A tryptophan, flanked by methionine and leucine side chains, marked the hydrophobic side of the binding site on the target, a phosphorylated carbohydrates phosphatase from Finegoldia. Against this site, a 90-residue minibinder was edited stepwise, each mutant being made from the best sequence so far, the working design. All structures were computed, and the effect of each change was inferred from the modelled interface rather than measured.

Target sequence: MIKYAIFDMDGTLINSMYKWNRVILDYIENLGIKPDDDFIRTIKTKTLLTSIDYIHETFDIKKTTDDGLNFIYYTIRNGYMNEFDLKPGVLDMLEKLKSMGIKMCVATATEDHLAIPALEKQGILDYFEFVQTCKSVGYHKYENEYWNNALEKLGSNVDDTIVFEDALYCIDTVDKMGFKIVGITDESTVNDYDIIDEKVDQYIESYDDLDYDLFK

Starting binder: MSEEEEEYTEEEIEEIIEEAKINIKLLKIFLEKYKFKNLAKKIKEFEETLDELEKDPDENSNEIVQLLDEIIEEVNAYEMMFVMDYLEKN

Folding the sequences together gives this model.
């Protein structure tokens, strides 16, 4: 019998991954740069921080790395506060789980000074016992220790806890730990669809399709 | 190994190695700033693997590319947190 649920935030509760995946392109556009296809392809293989430096070097931009980081932060923050919507069916699902007595938390890689306001903006923060961040526990979401910390704070165990996630690297970890898993589709993970589908107990686009028999 | 294995020029392999080293340095910055309990061990494993593969870059080119991908995934796991912490002061 499932009594607890752990929810990822980005791509699972909040439709935010599309902005995270394009924010470097937004920065390029803000600088007034029109790069060729080869540059765009190269940029997509770089990390956030190395992309900023590569852009500045390639186009002789006189801005600092700090200027690029400021743009990225405020673009993402504006997304959480003004642009992003909940994934389909989240509100009705959270009400249903609450009516079933399911204790819930958020487990995110996004820091609490953005995650908590984002959940508040969407009106869903109060459904959760706590918000756990990677920084707060000193482990990343690909490590068992991250998930074990969430179980400890919930007072739960793997056998009575269900995980909601969209990202393959997290799903792989919680699958190996023996969790029951609901995968949430996201445009950012379409290339991982077949692998994710093999690992999860249900894979849904909308929470309106959630099979509550998974809790029995 | 005849299927989808890619060929890399000496220049391309050298660039990939340099990018791996840059990202390892970035992980060391994250280690110094944060108290993640397993990061130091992970960085050491990346460095040791890269040192071994560099002994024969042409022979080990596919493994070097795979190692860069793993290092980038590790950097990505910390970047969001680093950006958030940096900008909290602004």
């Amino acid at each position: 019998m499932i009594k607890y649920a752990i929810f990822d935030m980005d791509g699972t509760l909040i439709n935010s991954m599309y902005k995270w995946n394009r924010v470097i392109l937004d920065y390029i556009e803000n600088l007034g740069i029109k790069p060729d296809d080869d540059f765009i392809r190269t940029i997509k293989t770089k990390t956030l921080l190395t992309s900023i430096d590569y852009i500045h070097e390639t186009f002789d931009i006189k801005k600092t790395t700090d200027d690029g980081l400021n743009f990225i932060y405020y673009t993402i923050r504006n997304g959480y506060m003004n642009e992003f919507d909940l994934k389909p069916g989240v509100l009705d699902m959270l009400e249903k789980l609450k009516s079933m007595g399911i204790k819930m938390c958020v487990a995110t890689a996004t820091e609490d000074h953005l995650a908590i306001p984002a959940l508040e903006k969407q009106g869903i923060l109060d459904y959760f016992e706590f918000v756990q961040t990677c920084k707060s526990v000193g482990y990343h979401k690909y490590e068992n220790e991250y998930w074990n910390n969430a179980l400890e704070k919930l007072g739960s165990n793997v056998d009575d806890t269900i995980v909601f996630e969209d990202a393959l690297y997290c799903i792989d970890t919680v699958d190996k730990m023996g969790f029951k898993i609901v995968g949430i589709t996201d445009e950012s993970t379409v290339n991982d669809y077949d692998i994710i589908d093999e690992k999860v107990d249900q894979y849904i686009e909308s929470y309106d399709d959630l099979d509550y028999d998974l809790f029995k | 190994m005849s299927e989808e294995e890619e060929e890399y020029t000496e220049e391309e392999i050298e660039e990939i190695i340099e990018e791996a080293k840059i990202n390892i340095k970035l992980l060391k910055i994250f280690l110094e700033k944060y108290k993640f309990k397993n990061l130091a061990k992970k960085i050491k494993e990346f460095e040791e693997t890269l040192d071994e593969l560099e002994k024969d870059p042409d022979e080990n080119s596919n493994e070097i590319v795979q190692l860069l991908d793993e290092i980038i995934e590790e950097v990505n796991a910390y970047e969001m947190m680093f950006v958030m912490d940096y900008l909290e002061k602004n």

Initially, the binder's third helix made most of the contacts, meeting target W20, T47 to L49 and E111. Its first helix touched target K46 and L49, and the following loop lay against target C134 to H140.

The first mutant combined K35R, in that loop, with E74R, in the third helix. K35 had grazed target G138, and E74 had hydrogen-bonded to target Y142. Predicted affinity was essentially unchanged, and neither edit was kept. R35 found no stable partner, while R74 lay against the tyrosine without the bond, suggesting that the bond was dispensable.

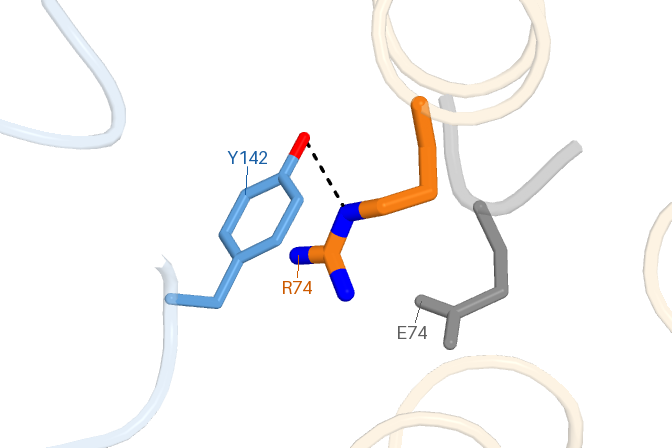
E74R beside target Y142, with the old side chain gray, the new one orange and target residues blue. Each close-up shows one of several predicted models, with close polar atoms joined by dashes; the text goes by what most predictions agree on, which may be fewer bonds.

M84A and L87G shortened two side chains late in the third helix. M84 had touched target W20, Y73, E111, H113 and L114, and L87 target N70 and Y73. Predicted affinity rose, and both edits entered the working design. A84 retained a backbone hydrogen bond to target H113, while binder V83 gained contact with target W20. Removing bulk may have let the helix settle more favorably.

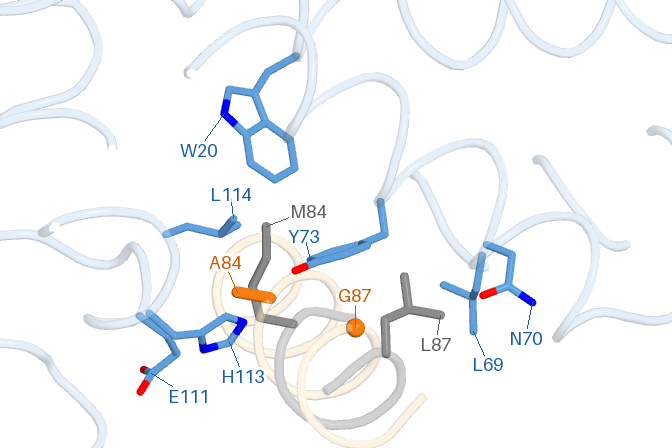
M84A and L87G among target W20, N70, Y73, E111, H113 and L114.

The next mutant carried V83F and G87L. V83 had rested against target W20, I72 and Y73, the last of which G87 only brushed. The pair lowered predicted affinity and was discarded. F83 touched target L69 and I72 but neither aromatic residue, while L87 regained target Y73. This end of the helix seemed to accommodate added bulk poorly.

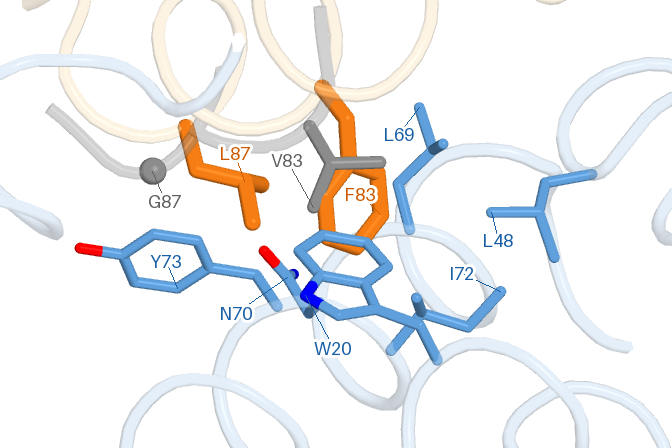
V83F and G87L with target W20, L69, I72 and Y73.

K37P changed a second-helix lysine lying on target Y139, and A77R a third-helix alanine against target H140. With these edits predicted affinity rose, and both were carried forward. P37 made no steady contact in this model, whereas R77 kept its backbone bond to the histidine and reached target Y142 and Y169. Arginine's long side chain plausibly suited those rings, although proline may also have stabilized the start of its helix.

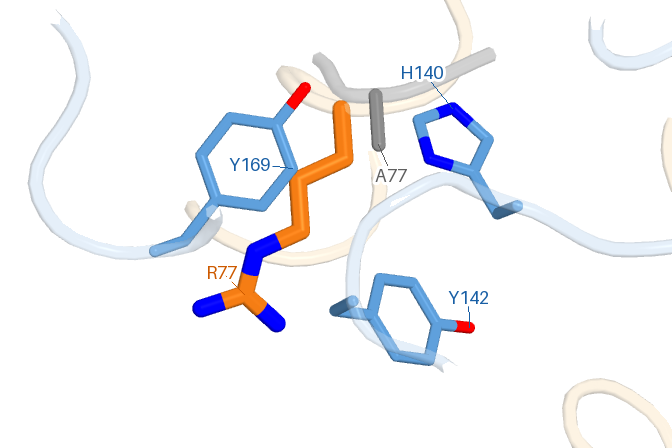
A77R with target H140, Y142 and Y169.

N38R and F82L altered a second-helix asparagine hydrogen-bonded to target E143 and a third-helix ring spanning target L49 and L69. Predicted affinity fell, so the working design stood. R38 touched target Y142 and E143 without forming a salt bridge, and L82 reached only target L49. Either the lost hydrogen bond or the reduced hydrophobic coverage could have been responsible.

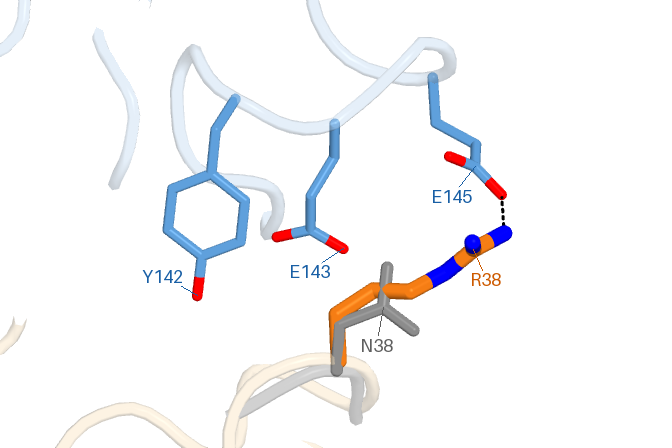
N38R near target Y142, E143 and E145.

E19Q, N38G, Y78I and M81I came together. First-helix E19 had formed a salt bridge with target K46, and N38 a hydrogen bond with target E143. In the third helix, Y78 had engaged target H140 and Y142, and M81 target C134. Predicted affinity rose, and all four were adopted. Q19 and I78 barely reached the target, G38 bonded to target E143 through its backbone, and I81 added target A109. A better fit at 38 or 81 may have outweighed the lost contacts.

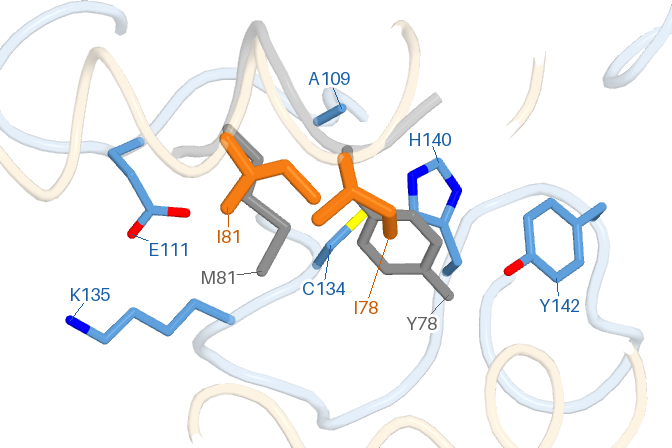
M81I and Y78I with target A109, C134, H140 and Y142.

In the binder's loop, K35I and F36W replaced the lysine skimming target G138 and the phenylalanine nestled against target C134, G138, Y139 and H140. A steep fall in predicted affinity ruled them out. I35 had no stable contact, and W36 lost the cysteine, perhaps because the larger ring could not sit as deeply.

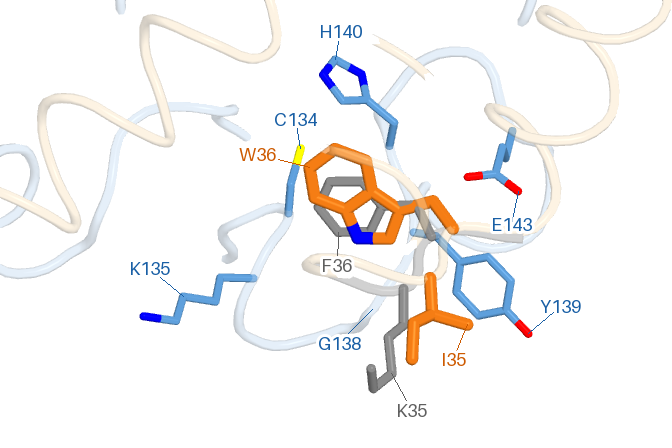
F36W and K35I against target C134, G138, Y139 and H140.

Q19W, N23Y, K42Y and A84V spanned all three helices. Q19 had grazed target K46, and N23 target T47 and T50; K42 had touched target Y142, and A84 target E111, H113 and L114. Predicted affinity fell sharply, and the mutant was dropped. It could not be placed reliably on the target, so crowding by the larger side chains remained conjecture.

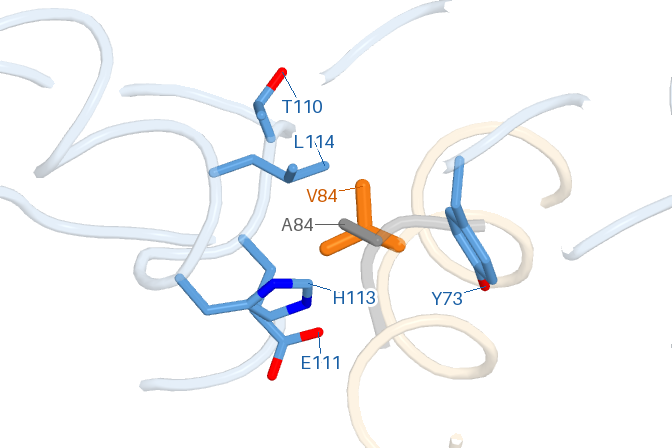
A84V with target Y73, E111, H113 and L114.

F36E put a charge where the loop's ring had met target C134 and H140, while N76G removed a third-helix side chain lightly touching target T47 and L48. Predicted affinity fell far below that of the working design, which was retained. No trustworthy arrangement emerged, although burying a carboxylate and placing glycine within a helix are both generally costly.

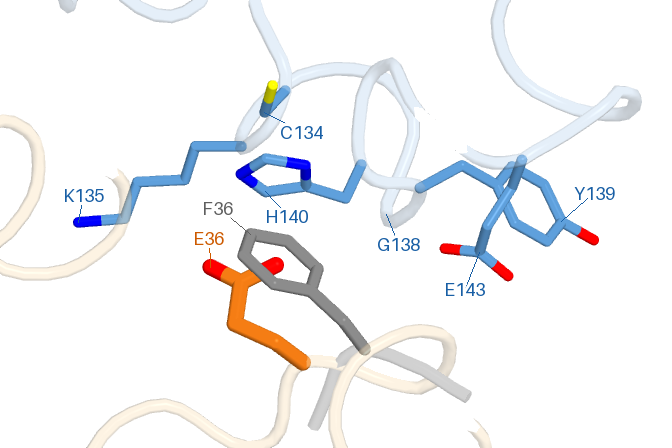
F36E near target C134, G138, Y139 and H140.

F30I and G38H changed a first-helix contact with target L49 and the glycine bonded to target E143. The fall in predicted affinity was large, and neither was kept. I30 lost the leucine, and H38 touched the glutamate without the backbone bond. Either loss might have loosened the interface.

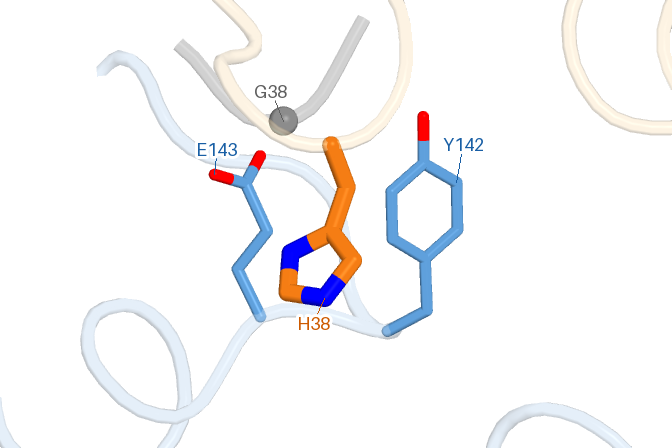
G38H beside target Y142 and E143.

F36Y added a hydroxyl to the ring against target C134, and E74K reversed the charge of the residue bonded to target Y142. Predicted affinity dropped steeply, and the pair was rejected. Y36 lost the cysteine, as W36 had, and K74 lost the hydrogen bond. Since a similar change at 74 had been tolerated earlier, F36Y was the likelier cause.

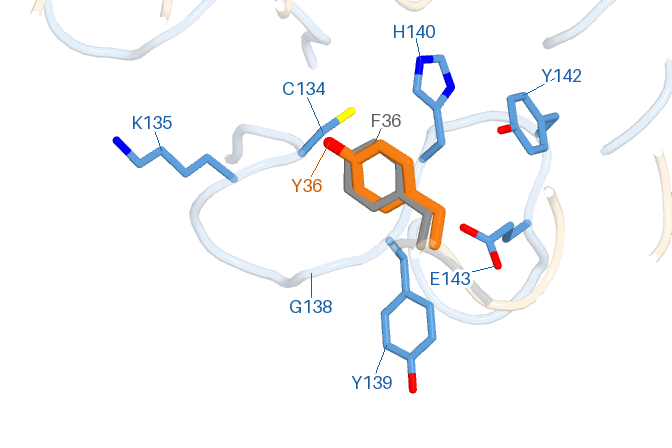
F36Y among target C134, G138, Y139 and H140.

In the second helix, G38N restored the original residue facing target E143, and K42L replaced the lysine resting on target Y142. This mutant fell greatly in predicted affinity and was set aside. N38 still hydrogen-bonded to the glutamate, but L42 had no steady partner. Glycine's backbone geometry, lysine's reach, or both probably mattered.

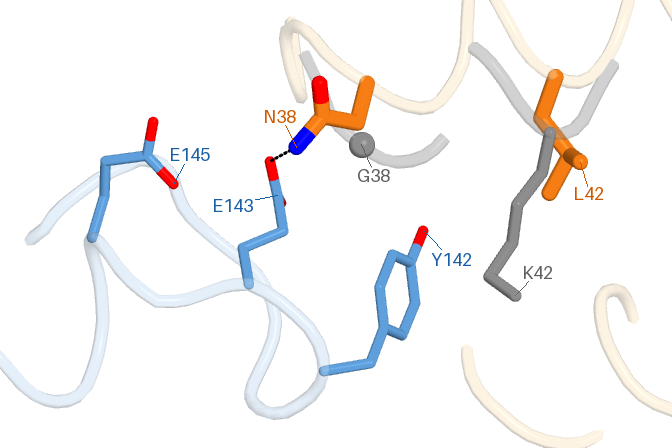
G38N and K42L with target Y142, E143 and E145.

F36I, at the loop position facing target C134 and H140, was paired with Y86N. Third-helix Y86 had lain on target D66, L69 and N70, bonding to the aspartate's backbone. Predicted affinity fell heavily, leaving the working design in place. The modelled placement was too uncertain to interpret, though removing two aromatic rings could have cost considerable packing.

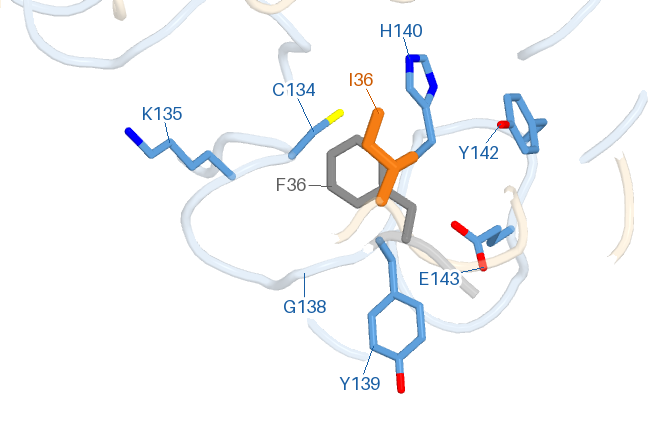
F36I laid onto the earlier design's pose, with target C134, G138, Y139 and H140.

Within the third helix, I78L changed a marginal contact with target H140, and D85L an aspartate salt-bridged to target K135. Predicted affinity fell, and the edits were not retained. L78 remained marginal, while L85 touched target E111 and K135. Leucine was presumably a poor substitute for aspartate between these charged residues.

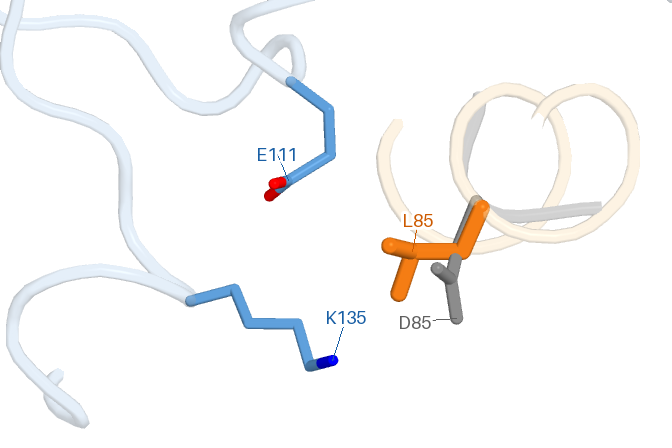
D85L with target E111 and K135.

L39S replaced a second-helix leucine grazing target Y142, and Y86W the tyrosine bonded to target D66. Predicted affinity held about level, and the working design stayed. S39 gained a hydrogen bond to target Y142, whereas W86 lost its bond but still covered target D66, L69 and N70. Aromatic packing may have sufficed at 86, or the edits may have offset each other.

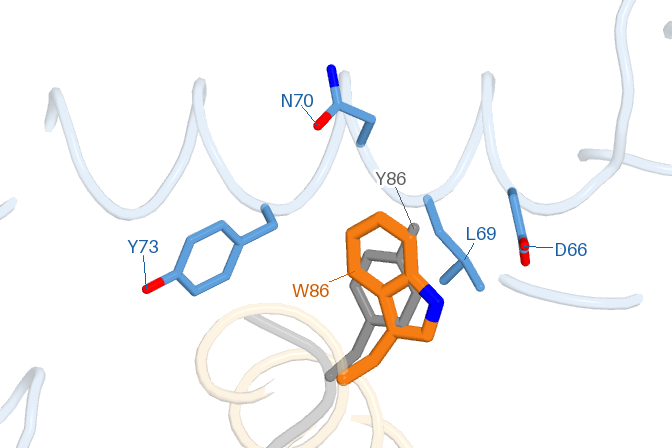
Y86W against target D66, L69, N70 and Y73.

E79R and E88K reversed two third-helix charges. E79 had hydrogen-bonded to target T47 and the backbone of target L48 and L49; E88 had touched target H113, near the like charge of target E111. Predicted affinity fell sharply, and both were discarded. No reliable complex was obtained, but arginine probably could not replace a carboxylate accepting hydrogen bonds from backbone amides.

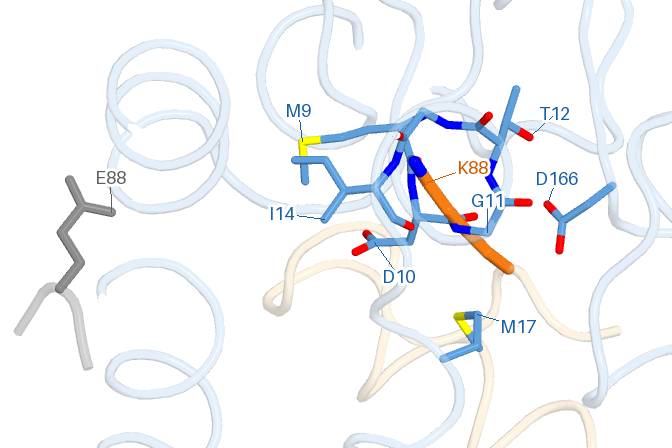
E88K laid onto the earlier design's pose, with target residues including D10, M17 and D166.

The best design overall was the sixth mutant, carrying E19Q, K37P, N38G, A77R, Y78I, M81I, M84A and L87G, with a predicted affinity far above that of the starting binder.

Final binder: MSEEEEEYTEEEIEEIIEQAKINIKLLKIFLEKYKFPGLAKKIKEFEETLDELEKDPDENSNEIVQLLDEIIEEVNRIEMIFVADYGEKN

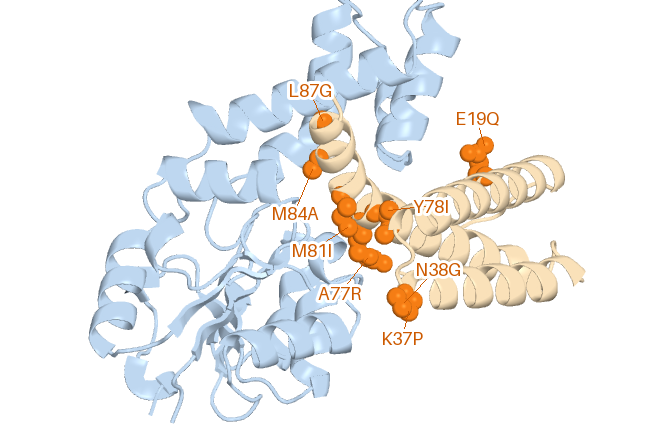
The final complex, with the target pale blue, the binder pale orange and side chains that differ from the start as orange spheres.

The predictions favored a third helix presenting hydrophobic residues at 80 to 83 to target W20, L49, A109 and their neighbors, with small residues at 84 and 87 and an aromatic ring at 86. Around this core, binder R77 reached the target's tyrosines, E79 bonded to its backbone, and D85 paired with target K135. Elsewhere they favored phenylalanine at 30 and 36, proline at 37, glycine at 38 and lysine at 42. Because edits always came in groups, each preference remained an inference. The changes to avoid, on these predictions, were replacing F36, adding bulk at 38, 83, 84 or 87, and removing the acidic side chains at 79 and 85.